A phenylalanine in a surface loop, with a glutamate as its neighbor, marked the site studied on the target, a LON peptidase substrate-binding domain-containing protein from Nitrobacteraceae. The binder was a nanobody. All structures and binding effects described here were computed, and none was measured.

Target sequence: MPINAEYRGPGDLPEVIPVFPLPGALLLPRGQMPLNIFEPRYLSLVDDSLRDGHRLIGMIQPDFSHSRDEAKPALFRVGCVGRITQLAEAGDGRYILELTGISRFKVIEELTVLTAYRQCKVDYFPYLDDFTARK

Starting binder: QVQLQESGGGLVQAGGSLRLSCAASGTSIKFYYMGWYRQAPGKERELVAGIASDGYASYADSVKSRFTISRDNAKNTVYLQMNSLKPEDTAVYYCAAYKSPISSDQYWGQGTQVTVSS

The two are predicted to dock like this:
């Protein structure tokens, strides 16, 4: 089943998503991105997404121009949400997974959370065309 | 081309301390996730402590408050300070470097033995 058959609009996506700030990683709608997950905070993100979430990860760039000396860099305002479409456990506790991009999002606000990974309230409506089957 | 070399292992009595070092060559570790892993006989290799390029450190529950990971980017070296050692900490300790989740680049040292006697 193609990804756009499952996700037809913003109403099919949650308003709050976990985010993975990753320099140089650009996820595009319907694009595929393999990831090697080795940091415990992001292992927890994946575990939580599989258990209680929607198998979704918001990929976003950190913005070092506003937080160069901070342990928690600012986020760019635009990212792309992807679905975990393949997942394998490596023998050393890592995950090797594939994200399939669904839609870009604009960050509305970053939430104060107890998880080691960050979470954001997001808006998909600026990017409605991302839900349209291409070609 | 990238090499990691562990040192500082050895035999120590329970309650003692050791400091492991991991010297890197062939690349700068400044932008790498650096981790210490251990493997006891008959067990799977497990993450003990890791430190991201942004300084975020994480620890296995079994070593929290006893172990401290740190990095010295100027010396291209990562350290694991191990205090209050227990016989259960006996293992081969490996240093690992992961460049990025979007890269397949990962590097492992040859390991250093830590043996904690009761």
């Amino acid at each position: 089943m193609p990804i756009n058959a499952e996700y037809r609009g913003p109403g099919d996506l949650p308003e709050v998503i976990p985010v993975f700030p990753l320099p140089g990683a650009l996820l595009l709608p319907r694009g595929q991105m393999p990831l090697n997950i080795f940091e415990p905070r992001y292992l927890s993100l994946v575990d939580d997404s599989l258990r209680d979430g929607h198998r979704l990860i918001g990929m976003i760039q950190p913005d070092f121009s506003h937080s160069r000396d901070e342990a928690k860099p600012a986020l760019f305002r635009v990212g792309c949400v992807g679905r975990i479409t393949q997942l394998a456990e490596a023998g050393d506790g890592r995950y090797i997974l594939e994200l399939t991009g669904i839609s870009r999002f604009k960050v509305i606000e970053e939430l104060t959370v107890l998880t080691a990974y960050r979470q954001c309230k997001v808006d998909y409506f600026p990017y409605l065309d991302d839900f349209t089957a291409r070609k | 081309q990238v090499q990691l070399q562990e040192s500082g292992g050895g035999l120590v009595q329970a309650g003692g301390s050791l400091r492991l070092s991991c010297a890197a060559s062939g690349t700068s570790i400044k932008f790498y996730y650096m981790g210490w892993y251990r493997q006891a006989p008959g067990k799977e290799r497990e993450l003990v402590a890791g430190i991201a390029s942004d300084g975020y450190a994480s620890y296995a529950d079994s070593v929290k408050s006893r172990f401290t990971i740190s990095r010295d980017n100027a010396k291209n070296t990562v350290y694991l300070q191990m205090n209050s050692l227990k016989p259960e900490d006996t293992a081969v300790y490996y240093c690992a470097a992961y460049k990025s989740p979007i890269s397949s680049d990962q590097y492992w040292g040859q390991g250093t033995q830590v043996t904690v006697s009761s």

Residues were numbered sequentially along each chain, without an antibody numbering scheme. Each candidate was made by editing the baseline, the best design up to that point, and was compared with it.

When S103T in CDR3 was modeled, the complex with the target was destabilized. Serine and threonine both only grazed target N36, so the contacts did not explain the loss.

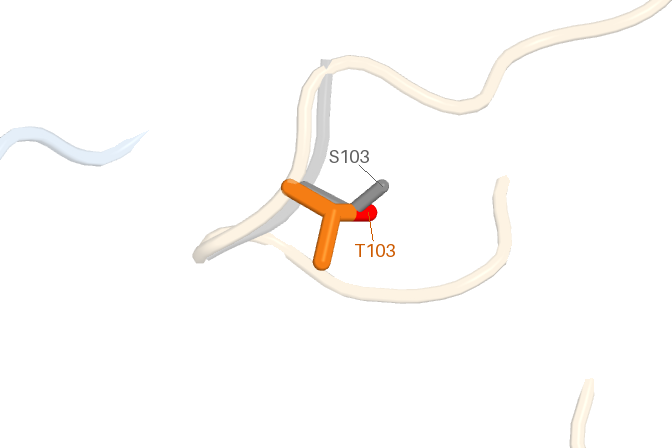
S103T, with no target residue near enough to draw; close-ups show old side chains in gray, new ones in orange and target residues in blue. These views use one predicted model apiece and draw its polar contacts as dashes; the text follows the consensus of the predictions, so the two can differ.

With D54S in CDR2, the predicted complex seemed far more loosely bound. The aspartate had formed a salt bridge with target R41, which a neutral serine cannot supply. The variant had no reliable placement on the target, suggesting that this charge pair helped anchor the starting design.

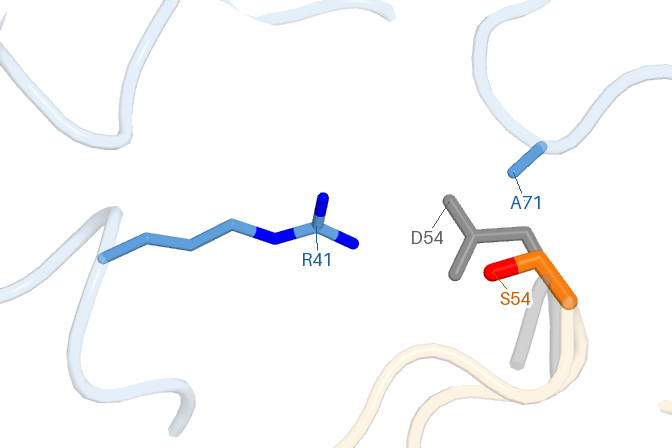
D54S, overlaid on the baseline pose, with target R41 and A71.

In the Y33K+D54N+Y56K variant, the predicted interaction was greatly weakened. Binder Y33 in CDR1 had rested against target F38 and E39, while D54 and Y56 in CDR2 had engaged target R41. No dependable pose emerged. Removing two rings and an acid while adding positive charge near an arginine was a plausible cause, although the edits could not be separated.

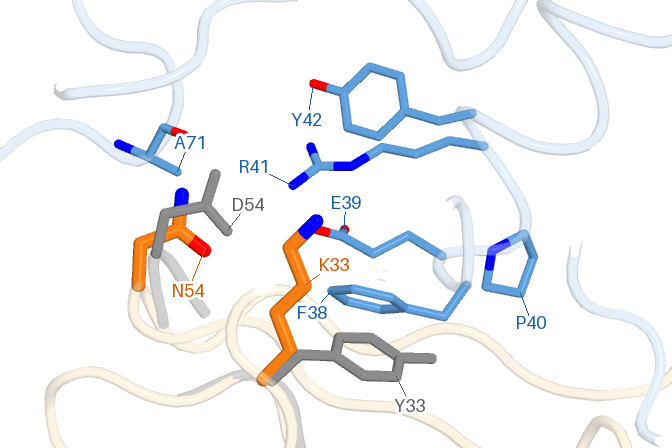
Y33K+D54N, overlaid on the baseline pose, with target F38, E39 and R41.

The CDR3 edit P101L was predicted to weaken binding severely. The proline had nestled against target F20, L22 and F38, and its backbone had hydrogen-bonded to that of target N36. Leucine is also hydrophobic, yet the variant's position was left uncertain. Proline's compact ring and constrained backbone therefore probably mattered as well.

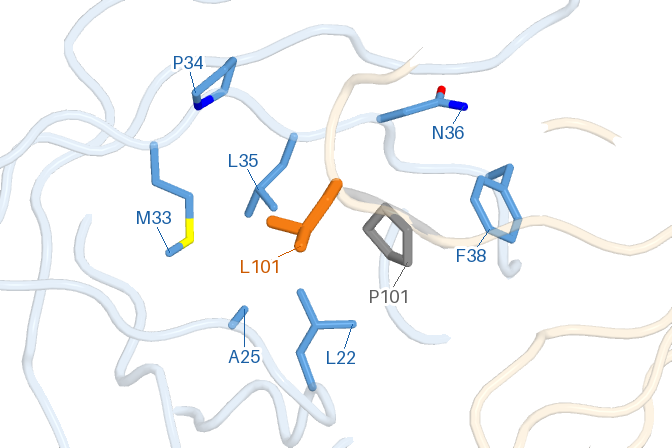
P101L with target L22, N36 and F38.

The binder bearing Y56E+Y98E+S100I was expected to hold the target much less well than the baseline. Binder Y56 had leaned on target R41, Y98 in CDR3 had packed against target F38 and R94 and hydrogen-bonded to the latter, and S100 had brushed target L22 and F38. No convincing complex formed in the model. Glutamates might have complemented the arginines, but perhaps could not replace the broad tyrosine rings.

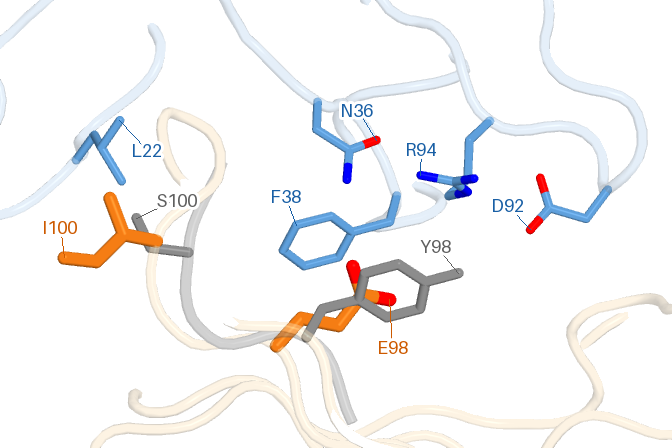
Y98E+S100I with target L22, F38 and R94.

When A52V+Y56R+Y98V was modeled, the complex was strongly destabilized. Binder A52 in CDR2 had made only marginal contact with target E39 and R41. The candidate, which had no trustworthy pose, again lacked both tyrosines and placed a positive charge where Y56 had met target R41. Any of the edits could have contributed.

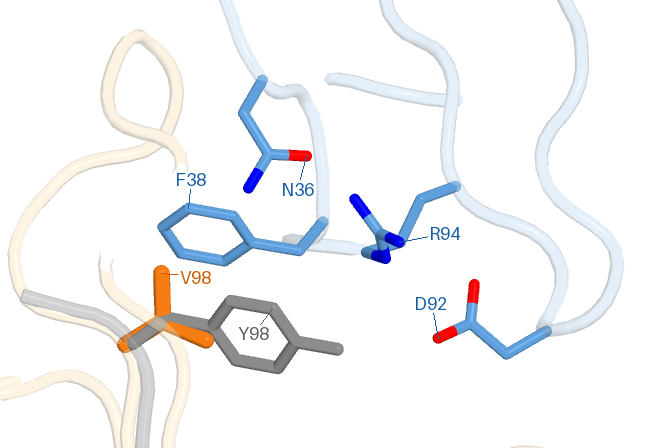
Y98V, overlaid on the baseline pose, with target F38 and R94.

With Y98F, the predicted complex seemed more tightly bound. Phenylalanine kept the packing against target F38 and R94 without the hydrogen bond, suggesting that the ring was the useful part. Elsewhere, binder framework residue R45 gained a salt bridge with target D92, while coming near the like charge of target R94. Binder D54 lost its bridge to target R41, so that pair was not indispensable in every design. Y98F was carried forward into the baseline.

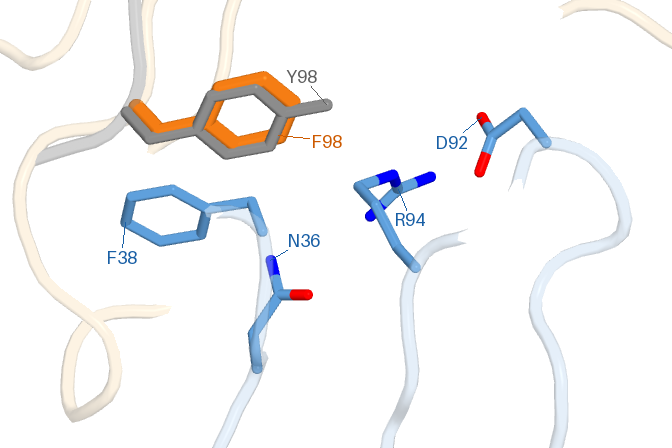
Y98F with target F38, D92 and R94.

In the D54K+F98T+Q106W variant, the modeled interaction was much weaker. Binder D54 had lain against target A71, F98 against target F38 and R94, and Q106 in CDR3 had skimmed target N36 and R94. The binder could not be placed with confidence. Charge reversal at 54, loss of the ring at 98 and added bulk at 106 were all possible causes.

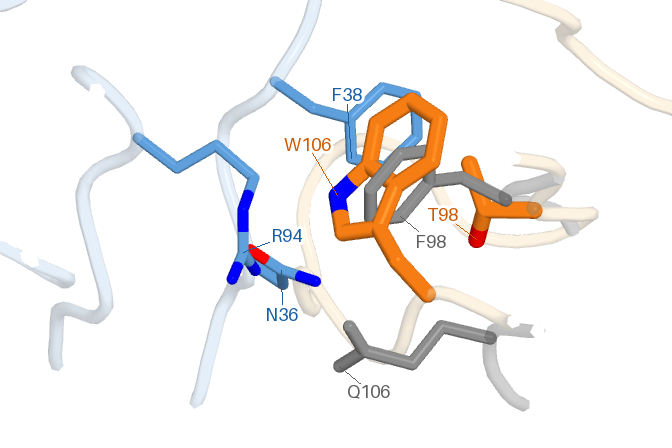
F98T+Q106W, overlaid on the baseline pose, with target N36, F38 and R94.

The combined CDR2 and CDR3 edits S58N+S100G+Q106L were predicted to weaken binding substantially. Binder N58 packed against target P40 as serine had, G100 retained a faint contact with target F38 but not L22, and L106 made no lasting contact. The binder shifted, and its R45 moved away from target D92 and R94, breaking the salt bridge. Glycine may have loosened CDR3, but its effect was not isolated.

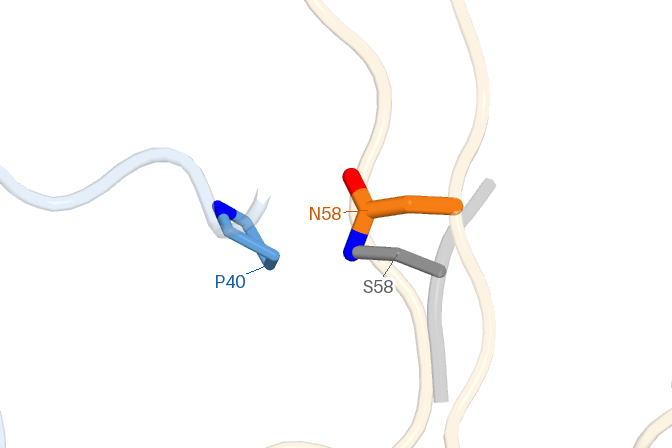
S58N with target P40.

The binder bearing A52D+S58K+P101D was predicted to bind far less well than the baseline. Binder A52 had been just within reach of target E39, S58 had met target P40, and P101 had occupied the patch formed by target F20, L22 and F38. No reliable arrangement was found. An acid in that hydrophobic patch would be costly to bury, and another near E39 could have been repelled.

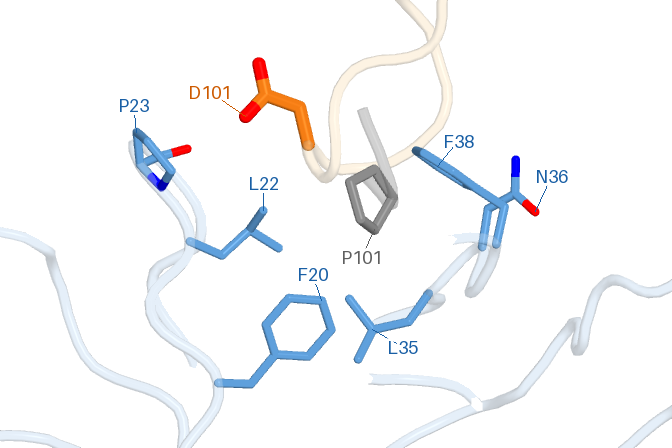
P101D with target F20, L22 and F38.

When Y33N+P101L+I102M was modeled, the complex lost much of its stability. The edits replaced the ring beside target F38 and E39, the CDR3 proline, and the isoleucine against target A25. The pose was unresolved. Because P101L had been damaging alone, the result said little about its companions.

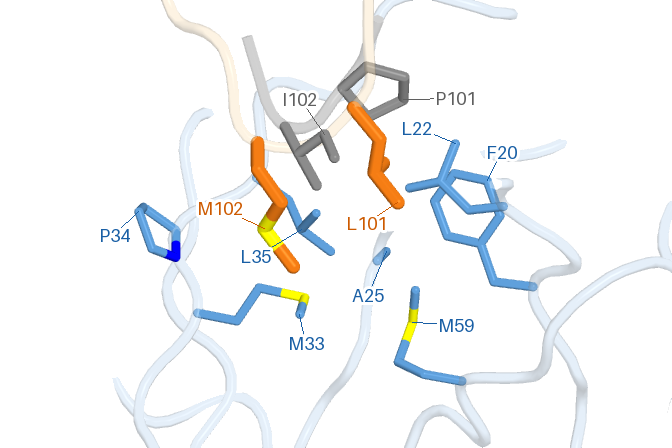
P101L+I102M, overlaid on the baseline pose, with target F20, L22 and A25.

With Q106Y, the predicted complex seemed more loosely bound. The glutamine's light contacts with target N36 and R94 disappeared, and tyrosine made no persistent ones in return. Binder R45 also left the vicinity of target R94, which should have eased repulsion, so the contacts accounted poorly for the decline.

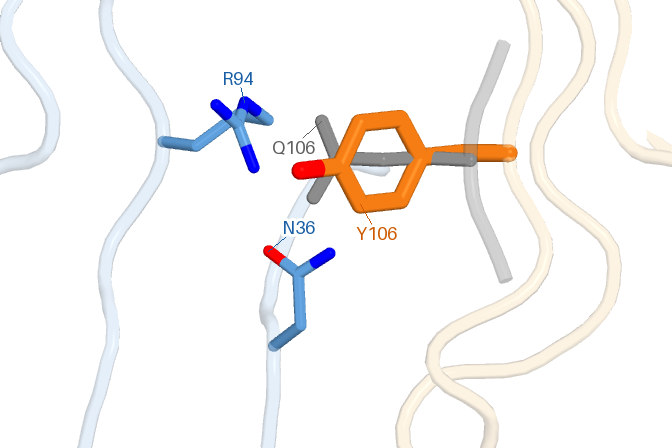
Q106Y with target N36 and R94.

In the D54F+S100L+P101L variant, the computed interaction was sharply weakened. Larger hydrophobic side chains replaced binder D54 beside target A71, and S100 and P101 beside target L22 and F38. No credible pose resulted. The added hydrophobicity apparently did not compensate for losing the proline.

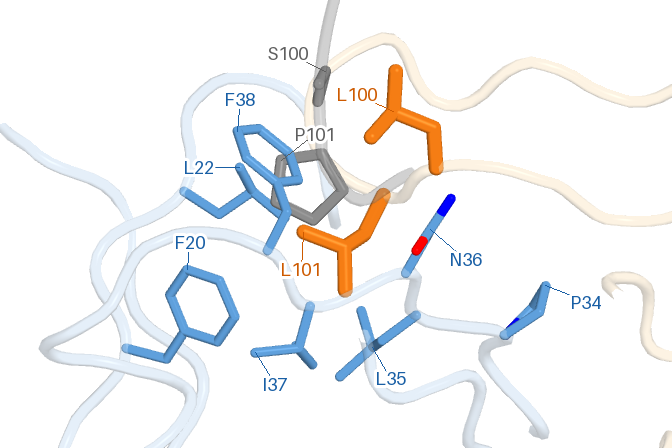
S100L+P101L with target F20, L22 and F38.

Spanning all three CDRs, Y33F+S58E+I102L was predicted to strengthen binding. Binder F33 kept its packing against target F38 and E39 and added P40. Binder E58 packed against target P40 and R41 and hydrogen-bonded to the R41 backbone, despite lying near the like-charged E39. Whereas isoleucine had packed only against target A25, the differently branched L102 also reached L22, G24 and M33. The salt bridge from binder D54 to target R41 returned. Broader packing plausibly contributed, but no single edit could be credited. All three joined Y98F in the baseline.

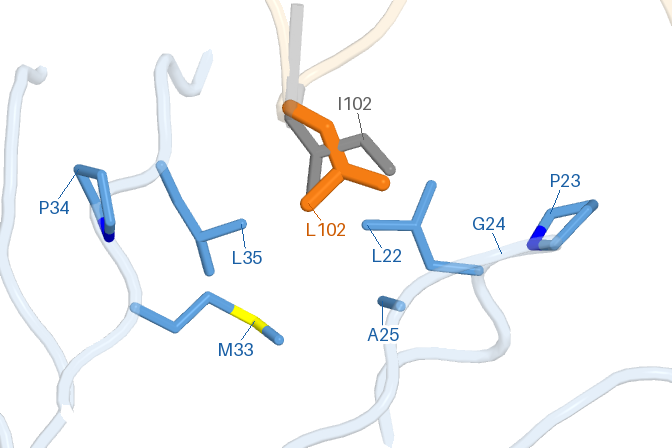
I102L with target L22, G24, A25 and M33.

The binder bearing F33R+Y56W+Q106D was expected to bind much more poorly than the baseline. Binder R33 still lay against target F38 and E39 but lost P40, and W56 did not maintain the tyrosine's contact with target R41. Binder D106 gained a hydrogen bond to target N36 and a salt bridge with target R94. These polar gains seemingly failed to offset the lost packing.

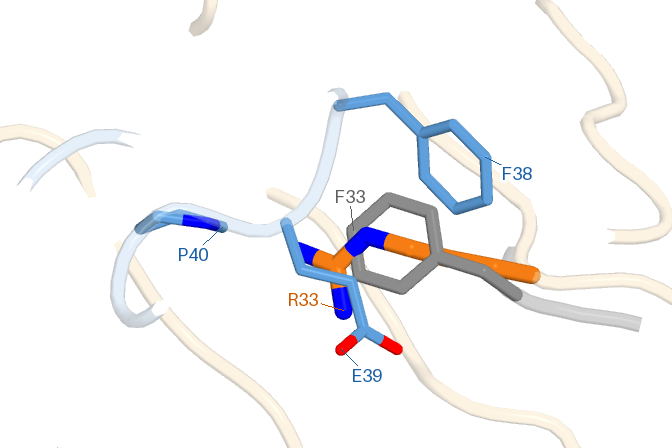
F33R with target F38, E39 and P40.

When Y32D in CDR1 was modeled, the complex was heavily destabilized. The tyrosine had made no sustained contact with the target. Aspartate brought a charge to the edge of the hydrophobic target residues L22 and F38, and the bridge from binder R45 to target D92 was lost. The tyrosine may also have supported the binder's own loops.

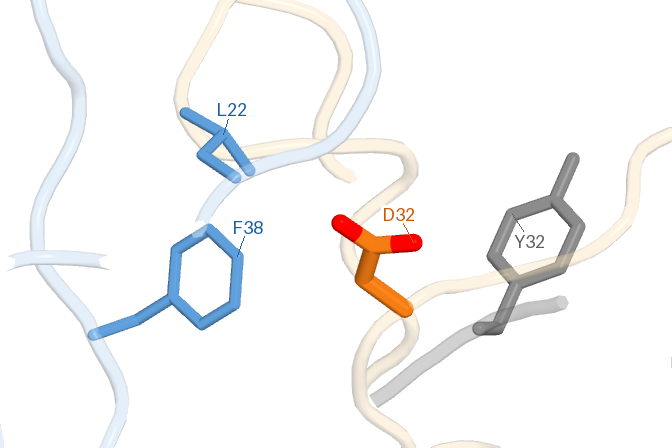
Y32D with target L22 and F38.

With F33R alone, the predicted complex seemed far more loosely bound. The arginine packed against target F38 and E39 and formed a salt bridge with E39, but gave up the contact with target P40. A flat, nonpolar ring apparently suited this surface better than a flexible, charged chain. This edit could therefore have explained much of the decline in F33R+Y56W+Q106D.

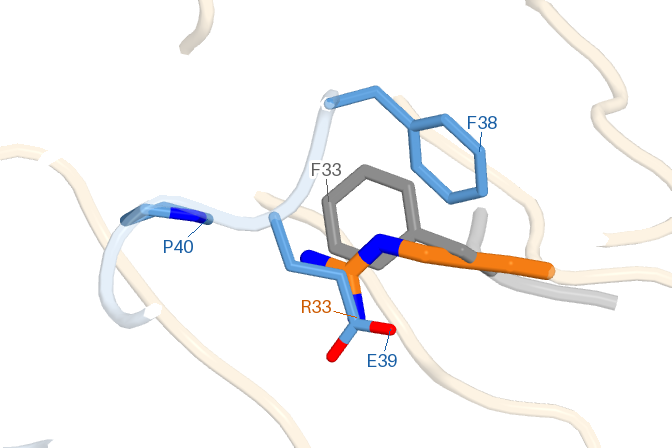
F33R as a single edit, with target F38, E39 and P40.

The best design overall carried Y33F+S58E+Y98F+I102L. It was predicted to bind far better than the starting design, and its interface was modeled with confidence.

Final binder: QVQLQESGGGLVQAGGSLRLSCAASGTSIKFYFMGWYRQAPGKERELVAGIASDGYAEYADSVKSRFTISRDNAKNTVYLQMNSLKPEDTAVYYCAAFKSPLSSDQYWGQGTQVTVSS

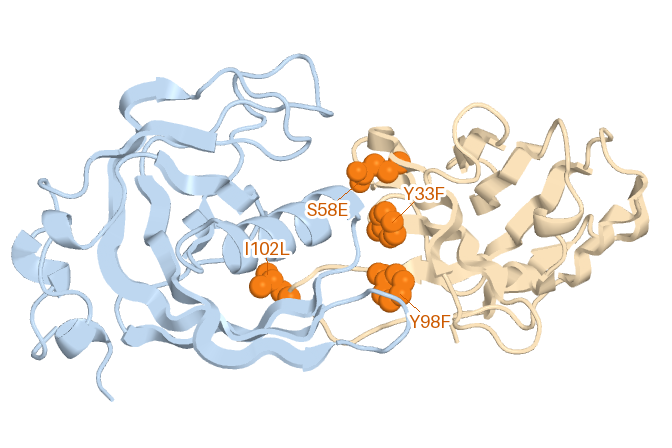
The final complex, with the target in pale blue, the binder in pale orange and side chains that differ from the start as orange spheres.

The predictions favored a binder that surrounded target F38 with rings: phenylalanines at 33 and 98, and a proline at 101 that also covered target F20 and L22 and paired with the N36 backbone. Leucine at binder 102 extended this packing toward target G24, A25 and M33. Target P40 and R41 were met by binder L47, Y56 and E58, with salt bridges from binder D54 to target R41 and from binder R45 to target D92. Support for F33 over tyrosine, and for E58 and L102, came only from their combined edit.

The predictions argued against leucine at binder 101, serine at 54 and charged replacements for the rings at 32 and 33. They also favored leaving the peripheral S103 and Q106 unchanged. New salt bridges did not appear to repay the loss of aromatic packing.